The target was the DUF3168 domain-containing protein from Rheinheimera.

Target sequence: MSDAAPIEFTIRDYLLAQPEIQALVVDRITPVYPDEDAEFPYIIYQASKPKRQRDLDGEKSDIGDFVMTFKLVAENFVQLKLLVKEVTTALEDCTDANDHYAFINIDVEEVDQEGDPEQLWVSSDLVSEITFKYMS

Starting binder sequence: DREREAREALEWLARAFKPTAKAVYEQFKGDPEKYRRRFNRVWDRFEELFDEILDSGDFSEEEKREARRAFEELREEALNQ

Predicted starting complex, target first:
Amino acid sequence: MSDAAPIEFTIRDYLLAQPEIQALVVDRITPVYPDEDAEFPYIIYQASKPKRQRDLDGEKSDIGDFVMTFKLVAENFVQLKLLVKEVTTALEDCTDANDHYAFINIDVEEVDQEGDPEQLWVSSDLVSEITFKYMS
Amino acid sequence: DREREAREALEWLARAFKPTAKAVYEQFKGDPEKYRRRFNRVWDRFEELFDEILDSGDFSEEEKREARRAFEELREEALNQ
């Protein structure tokens, strides 16, 4: 295993460790696209590249930021609302850490809700701004 | 059709509650205080959504009372596992 897996995998694994989320999505949190024939509900995500904050002298600190966008997809609005609440809470409560990263703050904003009667699914996008500390 | 959609949503919510409560129990059964806090949070979420659905439909007051009673029974069953 690499010593420095992409930081978004830490968030994905943290979400999958929450029993309230696992009960809904099982293991269906995947990058960019769902697995073929994925059952509802599922979560897909994309992450920006992490960027270190700079102090007033222009030197890089040990604090980084990145954006992680989640698309939550469900078969009905009740399922979607429940999933949105559970994922938002888990992200906002996250103070997880490993040998490489410690999460300081995650701000979550629900941006869009979509529905397609012909496709029989509904979705919401969650945009999370993640602040973390490099541990080494 | 609104009433049918609301009934289907309530039924889905009821079916989702027990597996969610069980998952919380299995993960936190070694820490009774944490288990109680996480279970109560799950319940509060399900109850909030349940009430929103009940208030959105054209249910009679008797139907609402019956649905709430049934939902409370699910809570009691999950706690008495």

All structures and binding outcomes here are predictions from modelled interfaces, not measurements.

## Candidate 1

Predicted binding after Phe28→His/Arg38→Leu was far weaker, with no reliable placement on the target. In the parent sequence, Phe28 of the binder's first helix rested against target Pro19, while Arg38 of the second formed a hydrogen bond with target Gln18 and a salt bridge with target Glu20. Leucine can make neither bond, a plausible cause, although the more polar histidine may have contributed.

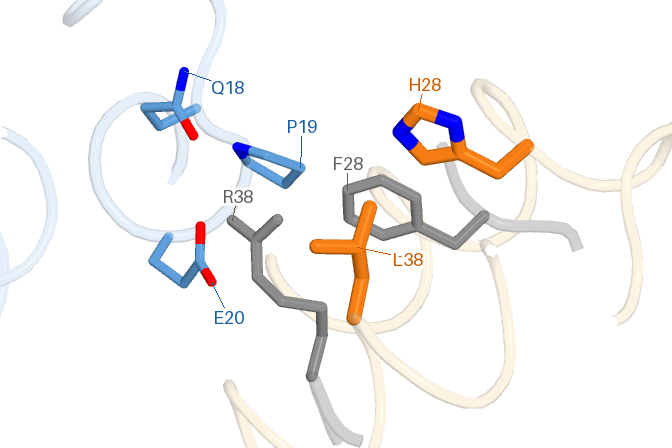
Arg38→Leu and Phe28→His near target Gln18, Pro19 and Glu20, with old side chains gray, new ones orange and target residues blue. Only one of the repeated predictions is pictured each time, with dashes for its possible hydrogen bonds; only those that persist from model to model count as bonds in the text.

## Candidate 2

In silico, Arg38→Asn/Ile53→Val sharply lowered affinity for the target and left the complex ill defined. Asparagine is polar but lacks the reach and charge that let arginine pair with target Glu20. Further along the second helix, valine shortened a side chain that had touched target Val78. Either change could have loosened the helix.

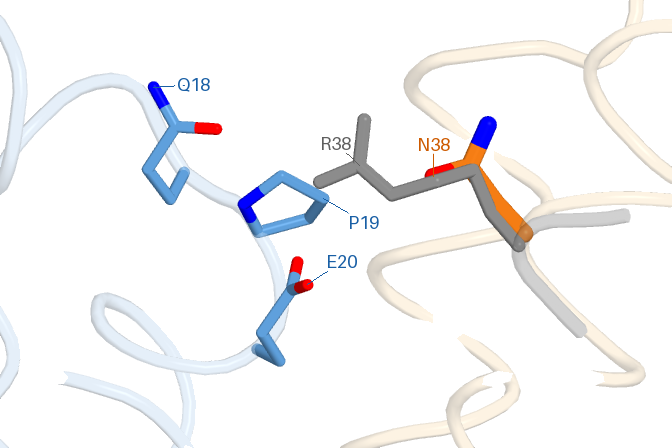
Arg38→Asn beside target Gln18, Pro19 and Glu20.

## Candidate 3

Checked in silico, Ala23→Leu/Val24→Ile looked like an upgrade and became the parent sequence. In the first helix, Ala23 had reached only target Pro19, whereas leucine also met target Gln22 and Ala23. Isoleucine kept valine's contacts with target Pro19 and Glu20. The larger aliphatic pair probably covered this patch more fully, although their contributions were not separated.

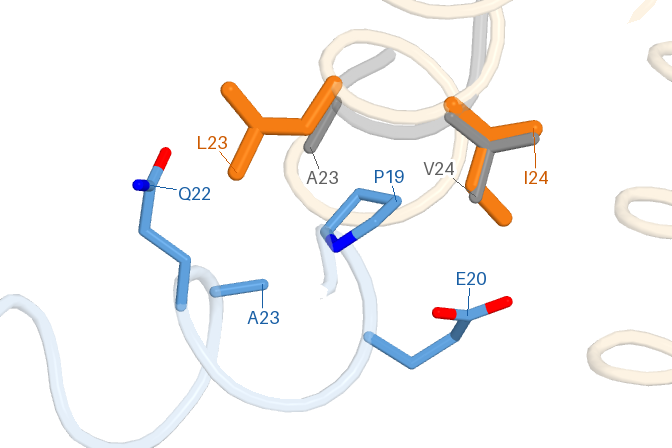
Ala23→Leu and Val24→Ile with target Pro19, Glu20, Gln22 and Ala23.

## Candidate 4

Following Arg38→Gln/Leu49→Tyr, the modelled complex showed severely impaired binding and no dependable arrangement. Glutamine removed the charge facing target Glu20. Leu49, in the second helix, had lain against target Lys81 and Leu82, where a larger, rigid phenol ring may have been hard to accommodate.

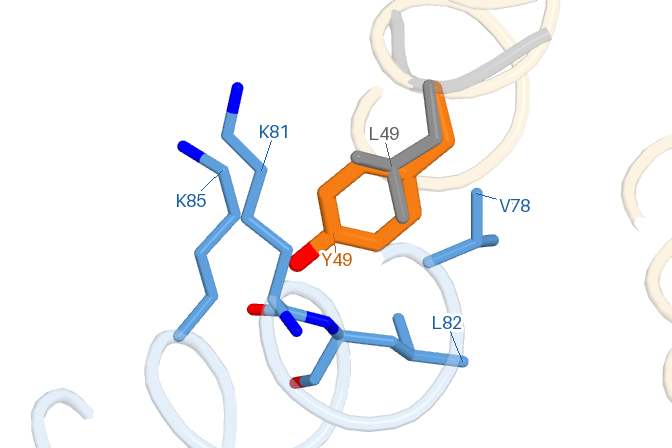
Leu49→Tyr, laid onto the parent's pose, with target Val78, Lys81, Leu82 and Lys85.

## Candidate 5

For Arg38→His/Glu48→Tyr, the computed verdict was a loss. His38 still touched target Glu20 and formed a hydrogen bond with it, but the salt bridge and the bond to target Gln18 were gone. Tyr48 gave up glutamate's salt bridge with target Lys85 and found no lasting partner. The pair thus traded two charge interactions for a probably weaker neutral one.

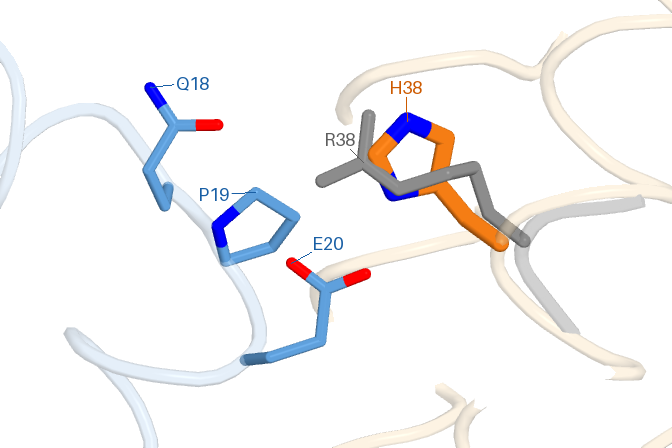
Arg38→His near target Gln18, Pro19 and Glu20.

## Candidate 6

The Leu23→Thr/Ile24→Asn variant was predicted to bind far worse and could not be placed with confidence. Both mutations put polar groups where aliphatic side chains had covered target Pro19 and its neighbours. Burying such groups without bonding partners is costly, and both residues also favor helices less than those they replaced.

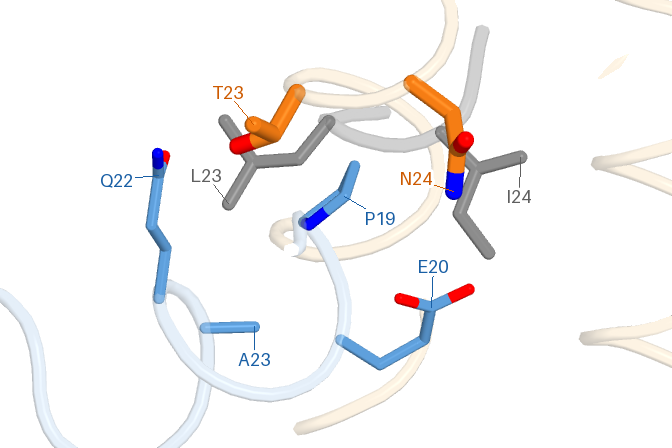
Leu23→Thr and Ile24→Asn with target Pro19, Glu20, Gln22 and Ala23.

## Candidate 7

Predicted binding after Pro19→Leu/Gln27→Lys was stronger, and this became the parent sequence. The binder's Pro19 had made no consistent contact, but leucine reached target Ala23. Lys27 preserved glutamine's hydrogen bond to the backbone of target Ala17 and its contact with target Pro19. Meanwhile, binder Thr20 shifted from target Ala23 to Glu20, and binder Phe28 eased away from target Pro19. The new hydrophobic contact and the removal of a helical proline may both have helped, though a role for lysine could not be excluded.

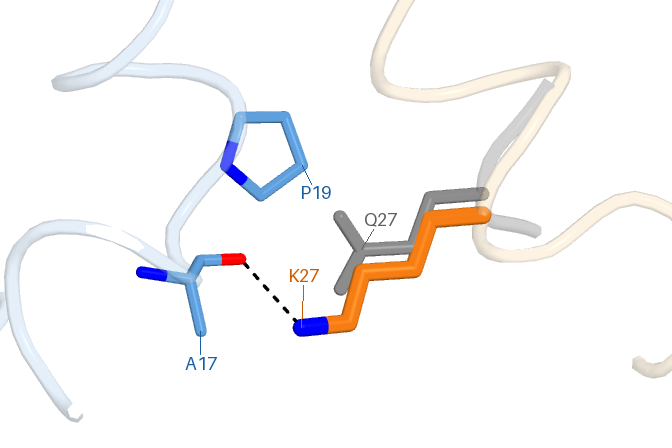
Gln27→Lys beside target Ala17 and Pro19.

## Candidate 8

In silico, Thr20→Arg/Arg45→His greatly reduced affinity, and no credible complex emerged. Arg45, in the second helix, had formed a salt bridge with target Glu86 and a hydrogen bond with target Thr89, which a short, mostly neutral histidine would struggle to reproduce. Thr20 had sat against target Glu20, where arginine offered a complementary charge but perhaps too much bulk.

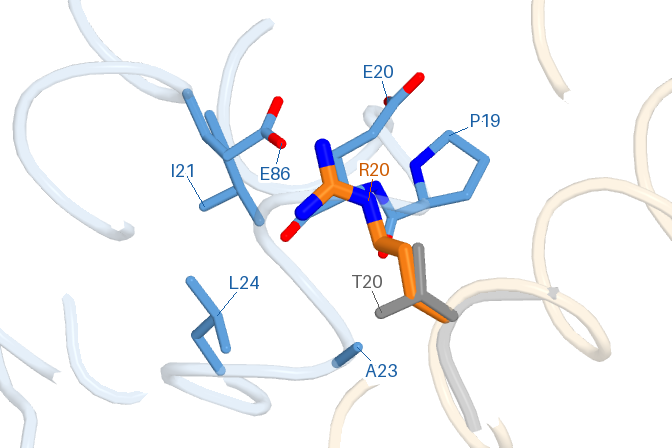
Thr20→Arg, laid onto the parent's pose, with target Pro19, Glu20, Ala23 and Glu86 among the surrounding residues.

## Candidate 9

Checked in silico, Arg38→Tyr/Arg41→His looked like a major downgrade, with no settled binding position. These arginines lay one helical turn apart and both paired with target Glu20, while Arg41 also paired with target Asp93 and touched Thr89. Replacing both with rings stripped positive charge from opposite an acidic surface, which probably explained the result.

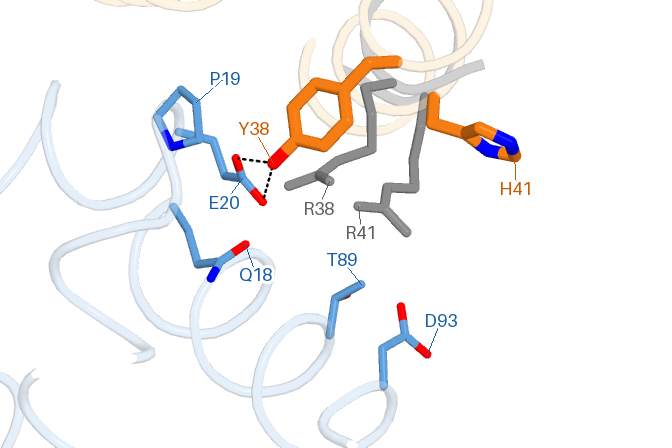
Arg38→Tyr and Arg41→His with target Gln18, Pro19, Glu20, Thr89 and Asp93.

## Candidate 10

Following Thr20→Tyr/Arg41→Lys, the model showed much poorer binding and an uncertain placement. Lysine retained the charge that had served target Glu20 and Asp93, making it the more conservative mutation. Suspicion therefore fell more on tyrosine, whose ring may have crowded the space threonine occupied against target Glu20.

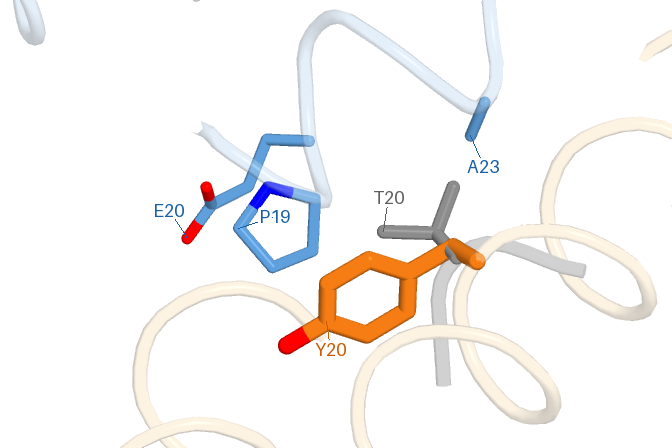
Thr20→Tyr near target Pro19, Glu20 and Ala23.

## Candidate 11

The computed verdict on Leu23→Ile/Phe28→Leu was a loss. Ile23 kept leucine's partners, target Pro19, Gln22 and Ala23, while Leu28 lost phenylalanine's marginal contact with target Pro19. Binder Lys27 also slipped off that proline, and binder Ile24 and Arg41 lost target Glu20, although binder Arg45 gained contacts with target Glu20 and Lys85. Small changes of shape seemed to have disturbed the neighbouring fit.

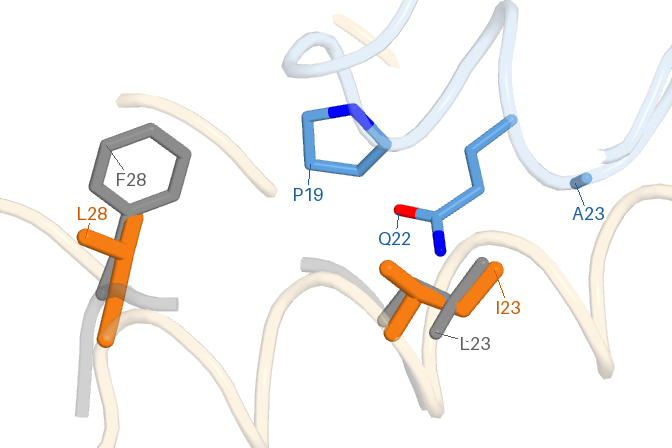
Leu23→Ile and Phe28→Leu with target Pro19, Gln22 and Ala23.

## Candidate 12

The Asp1→Ser/Ala9→Asn variant was predicted to bind better and was kept as the parent sequence. Neither residue at position 1 engaged the target consistently. Ala9, early in the first helix, had only grazed target Val78, whereas asparagine lay against it and formed a hydrogen bond with target Asn76. That bond was the likeliest, though unproven, source of the gain. Binder Phe28 also regained target Pro19, while binder Trp12 lost target Val78 and binder Arg41 lost its salt bridge with target Glu20.

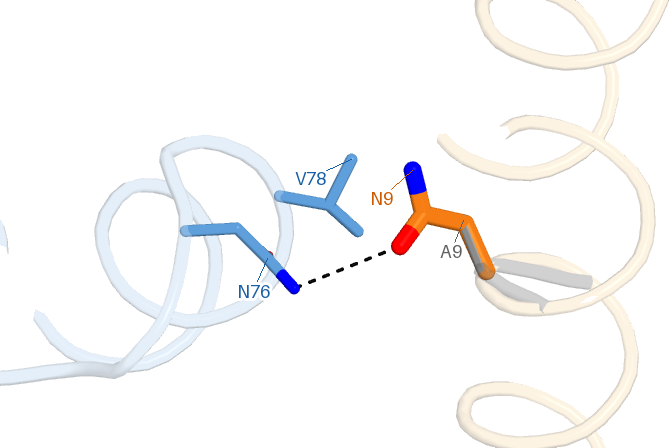
Ala9→Asn beside target Asn76 and Val78.

## Candidate 13

Predicted binding after Thr20→Arg/Leu23→Tyr was much weaker, and the binder found no convincing position. Both mutations added bulk to the helical face that had met target Pro19, Glu20, Gln22 and Ala23. As in candidate 8, crowding may have outweighed any attraction between the new arginine and target Glu20.

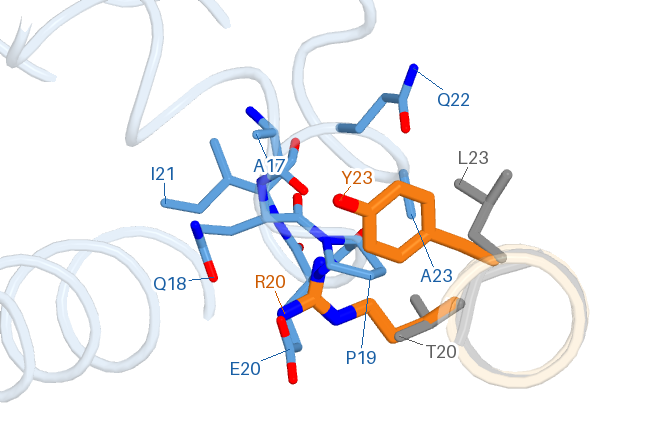
Leu23→Tyr and Thr20→Arg, laid onto the parent's pose, with target Ala17 through Ala23.

## Candidate 14

In silico, Lys27→Ile/Arg38→Gln lowered affinity drastically. Ile27 still touched target Pro19, but its hydrocarbon side chain could not bond to the backbone of target Ala17. Gln38 kept neither of arginine's links to target Gln18 and Glu20. Binder Arg45 gained a salt bridge with target Glu20 but lost its bond to Thr89, and nonpolar contacts shifted. Losing polar anchors on both helices probably drove the decline.

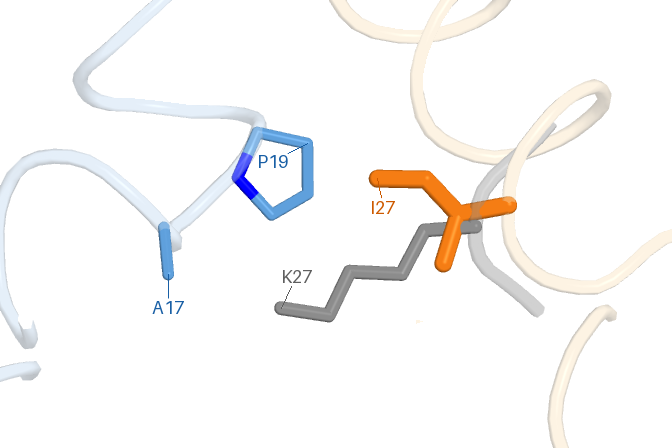
Lys27→Ile near target Ala17 and Pro19.

## Candidate 15

Checked in silico, Trp12→Tyr/Thr20→Lys looked like a steep downgrade and gave no trustworthy complex. Trp12, in the first helix, had spanned target Leu24, Gln79 and Leu82, a largely hydrophobic patch that tyrosine's smaller ring may have filled poorly. Lysine again put a long side chain where threonine had met target Glu20.

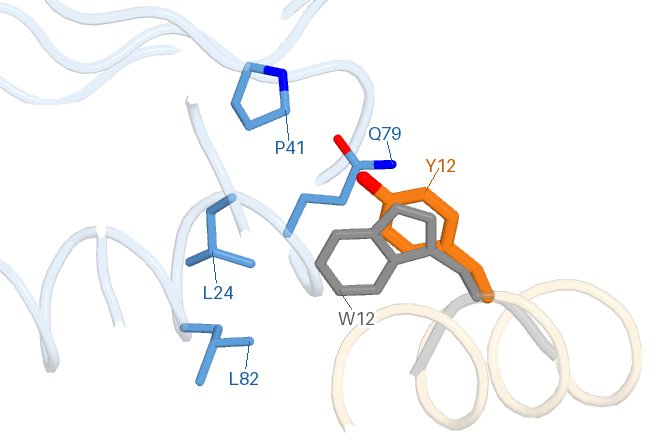
Trp12→Tyr, laid onto the parent's pose, with target Leu24, Pro41, Gln79 and Leu82.

## Candidate 16

Following Thr20→Leu/Arg38→Thr, modelled binding was severely impaired and the binder's position unresolved. Both mutations bordered target Glu20. Leucine brought a larger, wholly nonpolar group beside the carboxylate, while threonine removed its salt-bridge partner. Either could have been responsible.

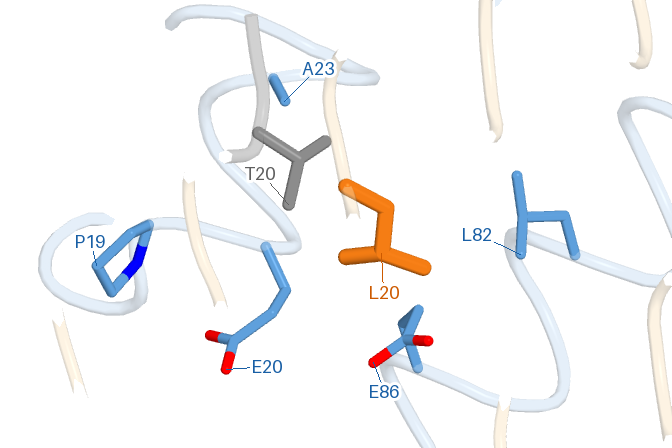
Thr20→Leu with target Pro19, Glu20, Ala23, Leu82 and Glu86.

## Candidate 17

For Ala16→Lys/Arg41→Gln, the computed verdict was neutral, and the parent sequence stayed. Ala16, in the first helix, had merely brushed target Leu24, whereas lysine lay against it and bonded to the backbone of target Ala23. Gln41 lost arginine's contacts with target Thr89 and Asp93, and binder Ile24, Phe28 and Arg45 also shed contacts. Gains and losses may have cancelled.

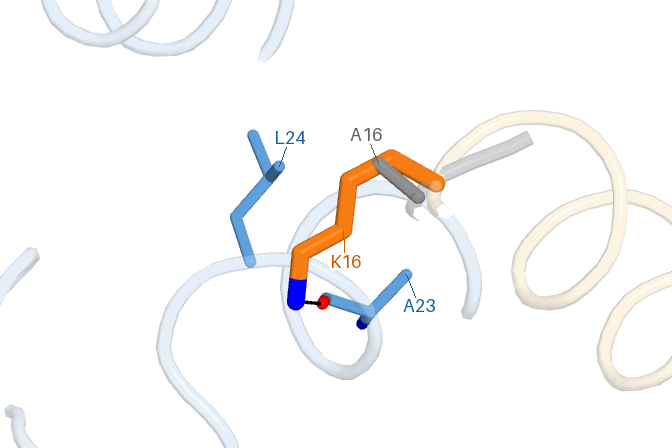
Ala16→Lys beside target Ala23 and Leu24.

## Candidate 18

The Arg41→Lys/Arg45→Trp variant was predicted to bind worse and was dropped. Lys41 held the salt bridge with target Asp93 but no longer touched Thr89. Trp45 abandoned arginine's bonds to target Glu86 and Thr89, lying instead against Lys81, Leu82 and Lys85, and binder Phe28 lost target Pro19. The new packing apparently did not repay the lost interactions.

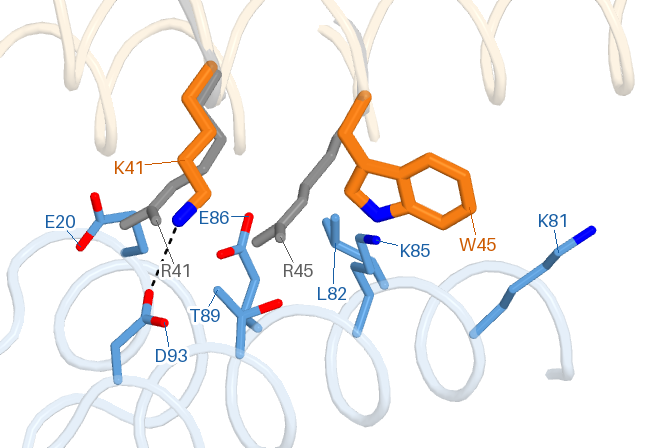
Arg45→Trp and Arg41→Lys with target residues including Lys81, Leu82, Lys85, Glu86, Thr89 and Asp93.

## Candidate 19

Predicted binding after Leu23→Phe/Val42→Glu was far weaker. Phe23 retained leucine's contacts with target Pro19, Gln22 and Ala23, although binder Phe28 lost that proline. Val42, in the second helix, had rested against target Glu20. Glutamate still did, but brought a negative charge close to both target Glu20 and Glu86, making repulsion the most likely explanation.

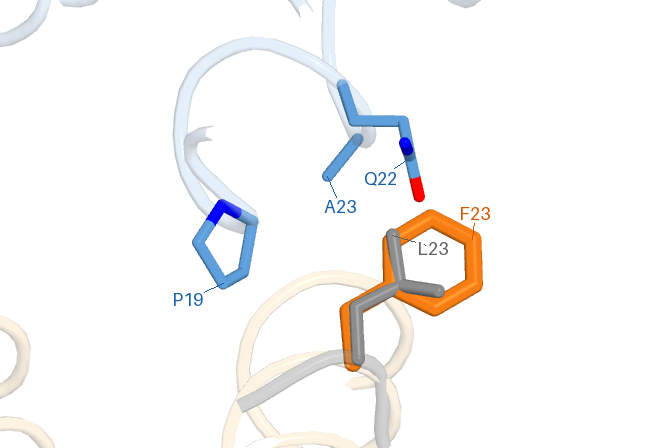
Leu23→Phe near target Pro19, Gln22 and Ala23.

## The final design

Candidate 12 was the best overall, with a confidently modelled interface and far stronger predicted binding than the starting design. It carried Asp1→Ser/Ala9→Asn/Pro19→Leu/Ala23→Leu/Val24→Ile/Gln27→Lys.

Final binder sequence: SREREARENLEWLARAFKLTAKLIYEKFKGDPEKYRRRFNRVWDRFEELFDEILDSGDFSEEEKREARRAFEELREEALNQ

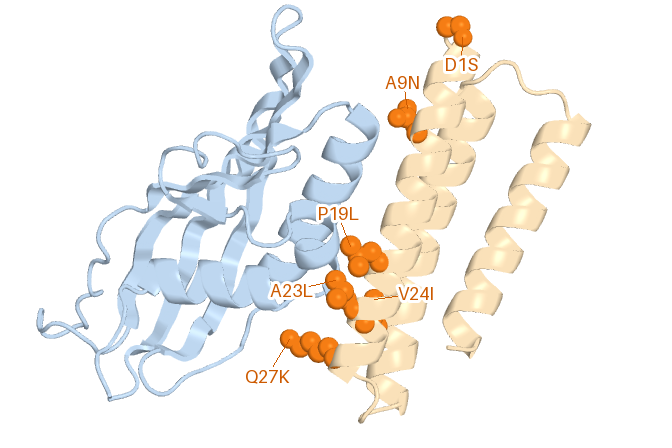
The whole final complex, with the target pale blue, the binder pale orange and side chains that differ from the start as orange spheres.

Because mutations came in pairs, preferences at single positions remained inferences. On the binder's first helix, the predictions favored aliphatic residues, Leu19, Leu23 and Ile24, over target Pro19 through Ala23, with Phe28 alongside and a compact threonine at 20. They also favored tryptophan at 12 against target Leu24 and Leu82, and hydrogen-bonding side chains at 9 and 27 for target Asn76 and the Ala17 backbone.

On the second helix, they favored long, positively charged side chains facing the target's acids: Arg38 for Glu20, Arg45 for Glu86 and, less strictly, Arg41 for Asp93. Binder Phe46, Leu49 and Ile53 supplied hydrophobic contact around target Val78 and Leu82, while binder Glu52 paired with target Lys81. The changes to avoid, by these predictions, were replacing binder Arg38 or Arg45, adding bulk at 20, putting polar residues at 23 and 24, and placing a negative charge at 42, between target Glu20 and Glu86.